# Lecture notes: a helical minibinder on the YhbY surface

## The surface and the two chains

The binder covers a patch of the target made of three neighboring parts: one face of a helix, the loop that follows it, and a loop near the end of the chain. The patch is largely nonpolar, with alanine, valine, isoleucine and leucine side chains. Around it lie polar groups: a glutamine, a lysine, a threonine and several asparagines. A binder here has to fill the greasy middle and satisfy the polar rim.

The target is YhbY, a ribosome assembly RNA-binding protein from a Clostridiales bacterium. The binder is a small helical protein of 91 residues. All the structures and binding effects below are computed predictions; none has been measured.

Target sequence: MLTAQNRAVLKGIATNLKDLVFVGKEGVTDNVITQVNDNLFAHELIKIKVQRSVNDEIKQIANTLAEKCDAEVVSIIGSKILLYKYTSKPKFNHLI

Starting binder sequence: MRWIEELRRFLRRHPDFELARFVLRVAERIAEKGVPVSEESEREMMRLFRRAVRAAEAGDEEQAEIYFTRLALLLSRYVPAEELDRLADAN

Here is the predicted structure of the unmutated complex.
Amino acid sequence: MLTAQNRAVLKGIATNLKDLVFVGKEGVTDNVITQVNDNLFAHELIKIKVQRSVNDEIKQIANTLAEKCDAEVVSIIGSKILLYKYTSKPKFNHLI
Amino acid sequence: MRWIEELRRFLRRHPDFELARFVLRVAERIAEKGVPVSEESEREMMRLFRRAVRAAEAGDEEQAEIYFTRLALLLSRYVPAEELDRLADAN
Repeated sequence: MLTAQNRAVLKGIATNLKDLVFVGKEGVTDNVITQVNDNLFAHELIKIKVQRSVNDEIKQIANTLAEKCDAEVVSIIGSKILLYKYTSKPKFNHLI
Repeated sequence: MRWIEELRRFLRRHPDFELARFVLRVAERIAEKGVPVSEESEREMMRLFRRAVRAAEAGDEEQAEIYFTRLALLLSRYVPAEELDRLADAN
């Protein structure tokens, strides 16, 4: 579970991140969940872009992804979700 | 923290390196508040900073991001979470 300190620093670090996963009109599909899991394993901290047409549901989308991927929502900024999960990838330089 | 001015110079050469700009904002806040930083911590900050710059100027952006990330994490220990959150939003 992320401390307030760690949430804040991860948000600041995320400024350099590219959007690795896109959530479109169909919402949180199995394909999206697979992409999120793969990217969390590879990077721990990822940025997810939500299509404008479904942005009104961004909080629900973020919570669903966090639950299904066993991750934590760090922040939601505009149309983007910042998601964190400690990775079991060997020899990974962990963020926290 | 003497490396802050070097970081300002680095950012003039690399104006789009937003992670380094976040590091600068946090470091400037620490210096502004006069928060005491141990000699050991300051030495580690300097080490991380110099490795980050070396990597960036060698064109190894991924490695530079690793070192600046570690520097941000170390610096964050000296700033309350509320303030750190505001500094993160300034980007």

In each step, replacements are made in the binder and the result is compared with the reference, the best design so far. Every replacement is in the binder; the target never changes.

## The nonpolar middle: helices 2, 4 and 5

The starting design is the first reference. Its Phe22, on helix 2, packs against target Gly12. Leu73, on helix 4, covers target Val9, Ile13 and Leu95, and Leu84, on helix 5, rests on target Ala8 and Val9.

With Phe22→Ser/Leu73→Met/Leu84→Val, the binder may well bind the target far less avidly, by prediction. The model no longer settles on a reliable docking, so there are no new contacts to compare. Serine is small and polar, which probably suits a nonpolar patch poorly, but the three replacements cannot be separated. The reference stays.

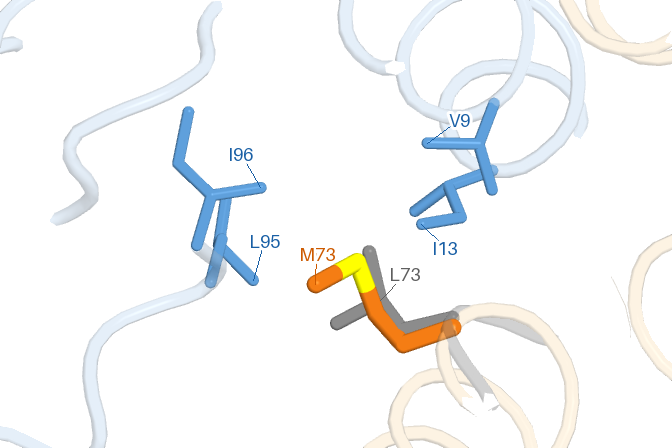
Close-up of Leu73→Met laid onto the earlier design's pose, with the old side chain gray, the new one orange, and target Val9, Ile13, Leu95 and Ile96 blue. These views use one predicted model apiece and draw its polar contacts as dashes; the description keeps to bonds found in a majority of the models.

The next step touches the edges of the same face. In the reference, Arg70 sits lightly near target Asn93, Ser76 packs on target Val9 and hydrogen-bonds through its backbone to target Gln5, and Ala88 lies on target Lys11. For the Arg70→His/Ser76→Leu/Ala88→Tyr variant, predicted binding to the target probably deteriorates sharply. Again no dependable docking emerges. One possible reason is bulk: tyrosine is much larger than the alanine it replaces. The reference is unchanged.

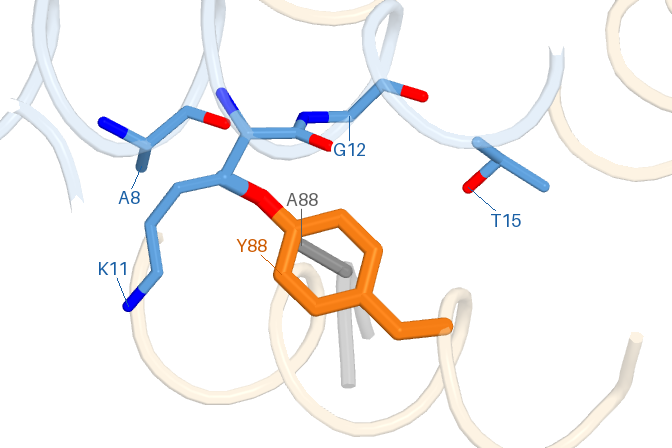
Close-up of Ala88→Tyr, with target Ala8, Lys11, Gly12 and Thr15.

The third step keeps the character of each side chain closer to the original. For this binder, Phe22→Tyr/Glu65→Gln/Asp85→Glu is predicted to hinder binding. Tyr22 still packs on target Gly12, Gln65 keeps the hydrogen bond to target Asn16, and Glu85 keeps the salt bridge with target Lys11. What disappears is elsewhere: Glu18 no longer packs on target Thr15, nor Leu84 on target Val9. The contacts explain the loss only in part, and the reference stands.

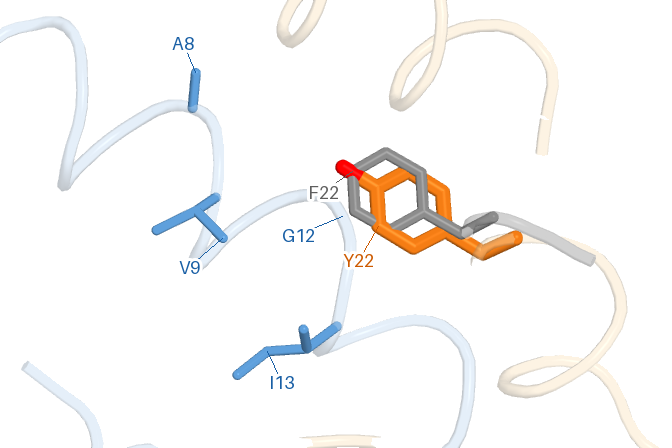
Close-up of Phe22→Tyr, with target Ala8, Val9, Gly12 and Ile13.

Ala72, on helix 4, only grazes target Val9 and Ile13 in the reference, so a larger side chain there is a natural thing to test. Mutant Phe22→Leu/Ala72→Leu; the target binding is computed to be greatly diminished. Leu22 still packs on target Gly12, and Leu72 now packs on target Val9. In exchange, Leu19 loses its packing and backbone hydrogen bond at target Asn16, and Leu73 no longer packs on target Ile13. The added bulk may displace its neighbors. The reference is kept.

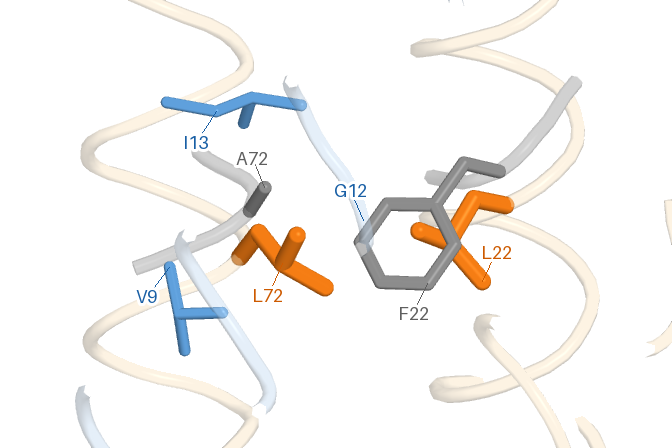
Close-up of Phe22→Leu/Ala72→Leu, with target Val9, Gly12 and Ile13.

With Phe22→Leu/Glu65→Gln/Leu84→Met, the binder may well bind the target much less avidly, according to the model. Leu22 now makes only light contact with target Val9 and Gly12, and Gln65 gives up the hydrogen bond to target Asn16. Met84 holds target Ala8 but not Val9. Leu73 leaves target Ile13 for Asn6, and Leu19's backbone hydrogen bond to target Asn16 is gone. Leucine lacks phenylalanine's flat ring, which may be part of the cost. The reference does not move.

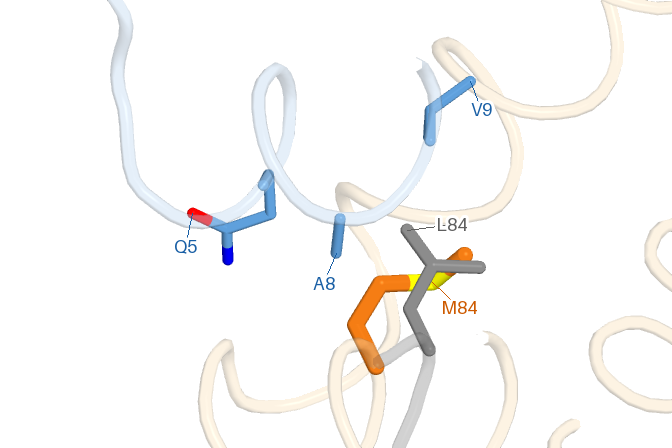
Close-up of Leu84→Met, with target Gln5, Ala8 and Val9.

## The Asn16 edge and the Leu95 pocket

Leu19, on helix 2, packs on target Ile13 and Asn16 and also hydrogen-bonds to Asn16 through its backbone. Val79, in the loop before helix 5, offers a backbone hydrogen bond to target Gln5. For the Leu19→Ile/Val79→His variant, binding to the target probably deteriorates, the prediction suggests. Ile19 keeps only target Ile13, while His79 retains its backbone bond. Glu65 loses its hydrogen bond to target Asn16, though Gln63 gains one to target Asn93. The weakened hold on Asn16 is a plausible cause. The reference remains.

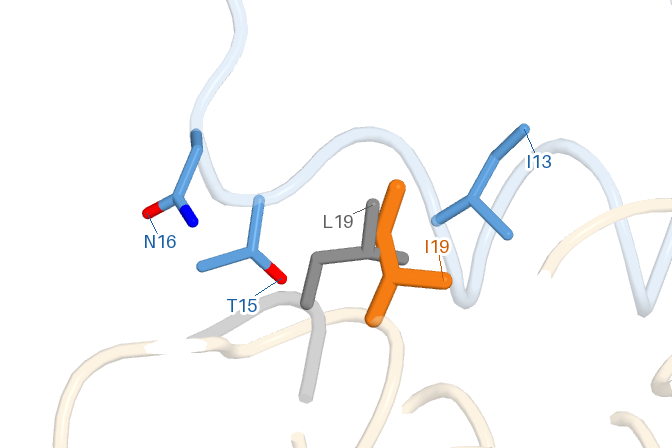
Close-up of Leu19→Ile, with target Ile13, Thr15 and Asn16.

For this binder, Leu19→Lys/Leu84→Lys is predicted to hinder binding severely. The reference leucines pack on target Ile13 and Asn16 at one site and on Ala8 and Val9 at the other. With lysines, no trustworthy docking is found. Placing two positive charges against mostly nonpolar side chains is the likely difficulty. The reference carries on.

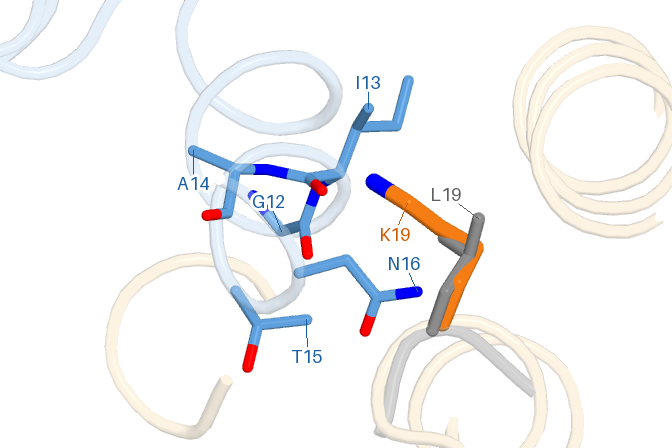
Close-up of Leu19→Lys laid onto the earlier design's pose, with target Gly12, Ile13, Ala14, Thr15 and Asn16.

Now helix 4 changes at two positions. Mutant Glu65→Phe/Leu73→Val; the target binding is computed to be enhanced. Phe65 trades glutamate's hydrogen bond for packing on target Ile13, Asn16 and Leu17. Val73 touches target Val9, Ile13, Leu95 and Ile96 only lightly, while Thr69 begins to pack on target Leu95 and Ile66 on target Asn93. A nonpolar ring probably suits this pocket better than a charge, though the step does not separate the two replacements. This design becomes the reference.

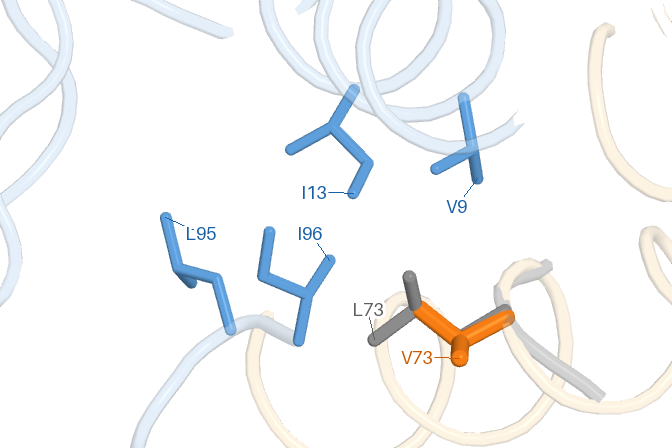
Close-up of Leu73→Val, with target Val9, Ile13, Leu95 and Ile96.

## The Gln5 corner

Ser76 and Ala81 flank target Gln5, and both hydrogen-bond to it through their backbones. With Ser76→Gln/Ala81→Tyr, the binder may well bind the target less avidly, in the computed ranking. Yet Gln76 adds a side-chain hydrogen bond to target Gln5 and more packing there, and Tyr81 keeps alanine's contacts with target Ala4 and Gln5. The contacts do not account for the decline. The reference holds.

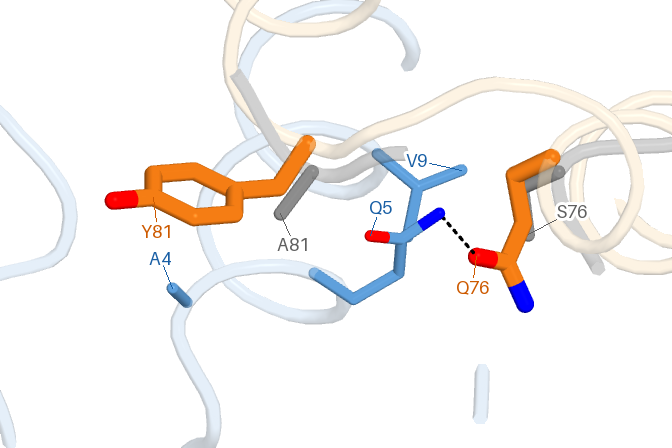
Close-up of Ser76→Gln/Ala81→Tyr, with target Ala4, Gln5 and Val9.

The same pair returns with a third replacement at Pro80, a loop residue that lightly touches target Gln5. For the Ser76→Gln/Pro80→Tyr/Ala81→Tyr variant, predicted binding to the target probably deteriorates. Tyr80 touches Gln5 as lightly as proline does, and the other contacts match those of the previous step. Tyr80 therefore brings no visible rescue, and the contacts again leave the result unexplained. The reference is retained.

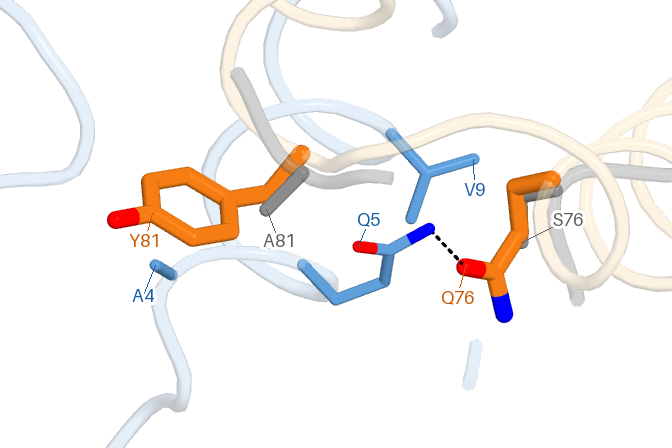
Close-up of Ser76→Gln/Ala81→Tyr in the variant that also carries Pro80→Tyr, with target Ala4, Gln5 and Val9.

For this binder, Phe17→Trp/Phe22→Val/Val79→Ile is predicted to hinder binding strongly. In the reference, Phe17 brushes target Asn16, Phe22 packs on target Gly12, and Val79 supplies its backbone hydrogen bond to target Gln5. The variant yields no docking that can be relied on. Valine is much smaller than phenylalanine and may leave the middle underfilled. The reference stays in place.

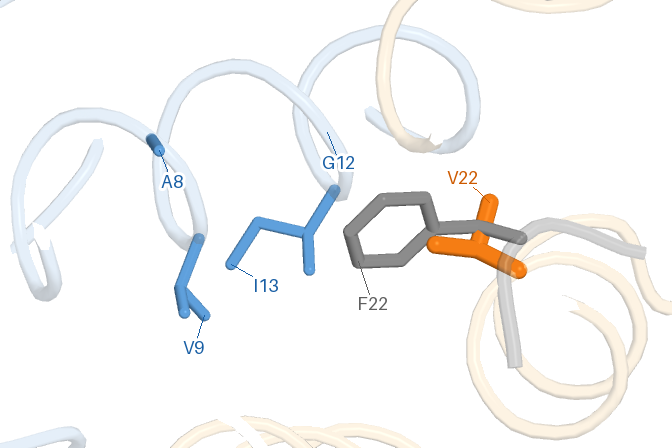
Close-up of Phe22→Val, with target Ala8, Val9, Gly12 and Ile13.

## The Thr15, Asn93 and Lys11 rim

Glu18 begins helix 2 and packs on target Thr15; Asp16, just before it, has no lasting contact with the target. Mutant Asp16→Glu/Glu18→Gly/Ile66→Val; the target binding is computed to be enhanced. Gly18 gives a backbone hydrogen bond to target Asn16 in place of the Thr15 packing. Glu16 still makes no steady contact, and Val66 packs on target Asn93 as isoleucine did. Phe65 now also reaches target Leu95. The small glycine may let the chain approach Asn16, but the credit is shared. This becomes the reference.

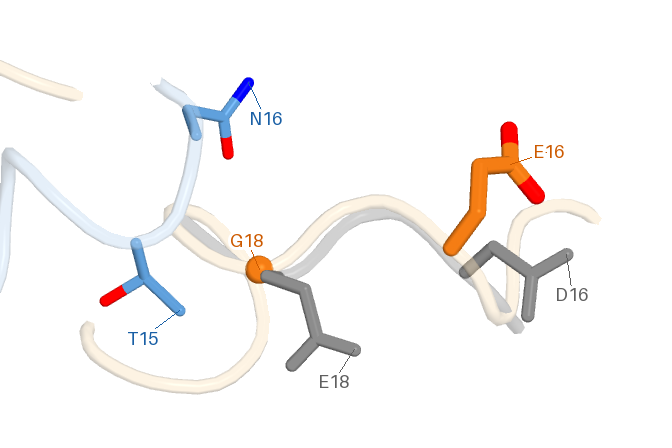
Close-up of Asp16→Glu/Glu18→Gly, with target Thr15 and Asn16.

With Val66→His/Ala88→Ile/Asp89→Gly, the binder may well bind the target far less avidly, the model indicates. His66 still packs on target Asn93, and Ile88 packs on target Lys11 and Gly12. Gly89, however, has no steady contact where Asp89 forms a salt bridge with target Lys11. Arg70's hydrogen bond to target Asn93 and Asn91's to target Thr15 also vanish. Losing a negative charge opposite a lysine is a likely contributor. The reference persists.

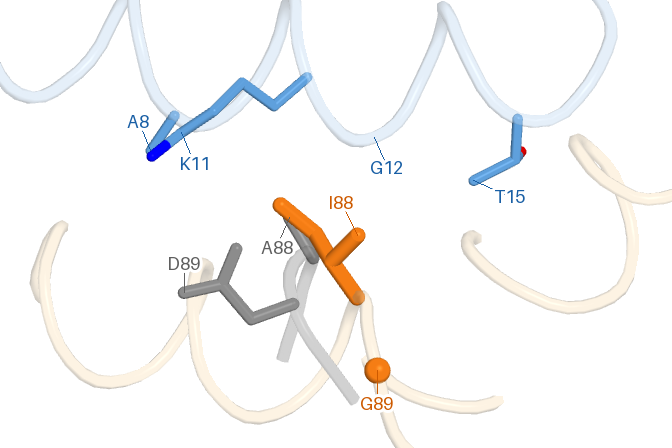
Close-up of Ala88→Ile/Asp89→Gly, with target Ala8, Lys11, Gly12 and Thr15.

For the Leu19→Ala/Gln63→Asn/Asn91→Gln variant, predicted binding to the target probably improves. Ala19 keeps target Ile13 but gives up leucine's contacts with Asn16. Asn63 gains a hydrogen bond to target Asn93, where Gln63 has no steady contact. Gln91 exchanges a hydrogen bond to target Thr15 for one to the backbone of target Gly12, and packs on Thr15. Phe22 now also packs on target Val9 and Ile13, and Phe65 on Leu45. The smaller alanine may give Phe22 room, though no replacement is tested alone. The variant is the new reference.

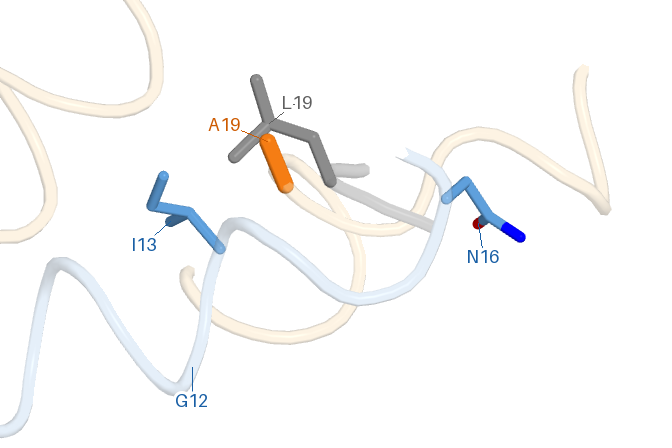
Close-up of Leu19→Ala, with target Gly12, Ile13 and Asn16.

## Helices 2 and 4 around Ile13

For this binder, Ala19→Lys/Phe65→Glu/Val79→Leu is predicted to hinder binding. Lys19 still packs on target Ile13, and Leu79 keeps the backbone hydrogen bond to target Gln5. Glu65 has no steady contact, whereas Phe65 packs on target Ile13, Leu17, Leu45 and Leu95. Asn63 also loses its bond to target Asn93. A charge probably fits poorly among those nonpolar side chains. The reference is not replaced.

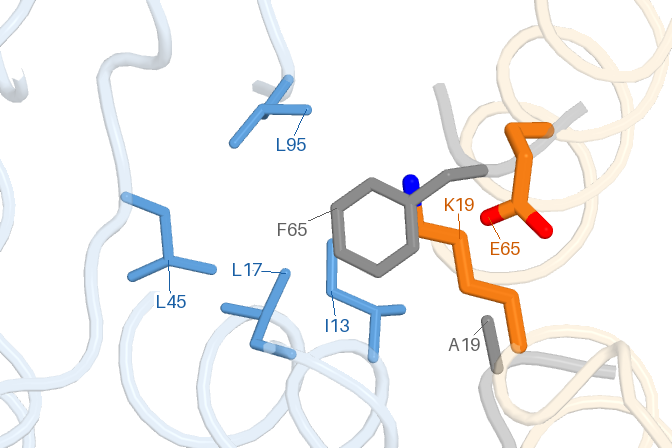
Close-up of Ala19→Lys/Phe65→Glu, with target Ile13, Leu17, Leu45 and Leu95.

Mutant Phe22→Ser/Ala72→Phe/Ala81→Met; the target binding is computed to be greatly diminished. The binder shifts on the surface. Ser22 hydrogen-bonds to target Asn16 instead of packing on Val9, Gly12 and Ile13, while Phe72 packs on Gly12 and Ile13. Met81 packs on target Ala4 and Gln5. Gly18's backbone bond to target Asn16 and Asn63's bond to Asn93 are lost. A ring at 72 evidently does not make up for the one missing at 22 in this combination. The reference is kept.

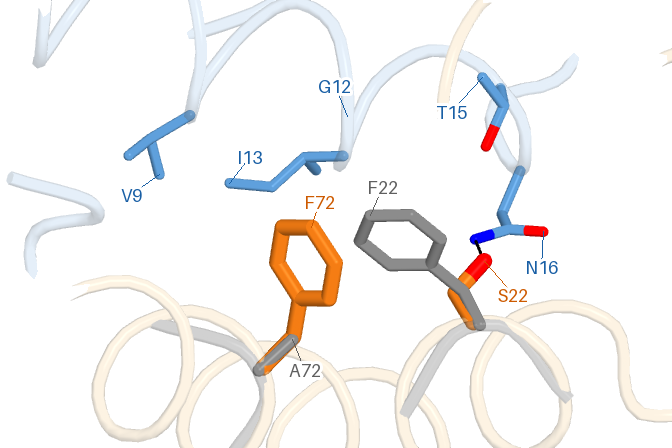
Close-up of Phe22→Ser/Ala72→Phe, with the old binder laid onto the new pose and target Val9, Gly12, Ile13, Thr15 and Asn16 shown.

## The best design and what this target wants

The overall best is the variant with Ala19, Asn63 and Gln91, which also carries Glu16, Gly18, Phe65, Val66 and Val73 from earlier steps. It is predicted to bind far better than the starting design, with a confidently modelled interface.

Best binder sequence: MRWIEELRRFLRRHPEFGAARFVLRVAERIAEKGVPVSEESEREMMRLFRRAVRAAEAGDEENAFVYFTRLAVLLSRYVPAEELDRLADAQ

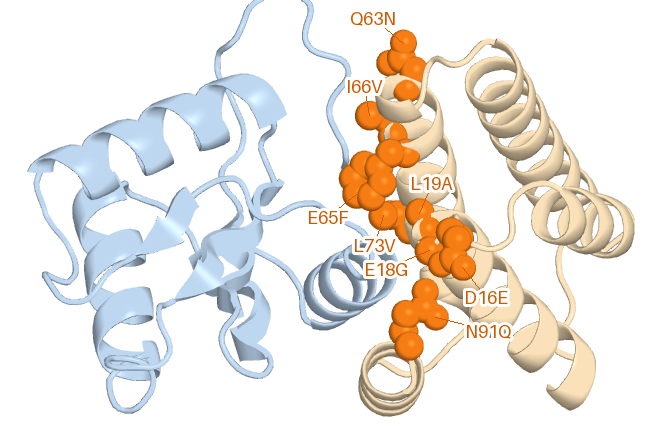
The whole final complex, with the target pale blue, the binder pale orange, and the side chains that differ from the start as orange spheres.

The predictions favor a binder that fills the middle with aromatic rings. Phe22 covers target Val9, Gly12 and Ile13, and every variant with Ser, Tyr, Leu or Val there ranks lower, always alongside other replacements. At 65, phenylalanine suits the pocket of target Ile13, Leu17, Leu45 and Leu95; variants with glutamine or a return to glutamate do worse.

Around those rings, size matters. Alanine at 19 appears in a better design, while isoleucine and lysine appear in worse ones. Alanine is also the safer choice at 72, 81 and 88, where every larger side chain tried belongs to a losing combination. Leu84 is best left alone, since Val, Met and Lys all accompany large losses.

The rim calls for matched polarity. Asp85 and Asp89 pair with target Lys11, Asn63 and Arg70 reach target Asn93, and Gln91 bonds to the backbone of target Gly12. Backbone hydrogen bonds from Gly18 to target Asn16 and from Val79 to target Gln5 complete the edge. The things to avoid are charge in the nonpolar middle, bulk at the small positions, and loss of the acids facing Lys11. Because replacements nearly always come in groups, these remain leanings to test one at a time.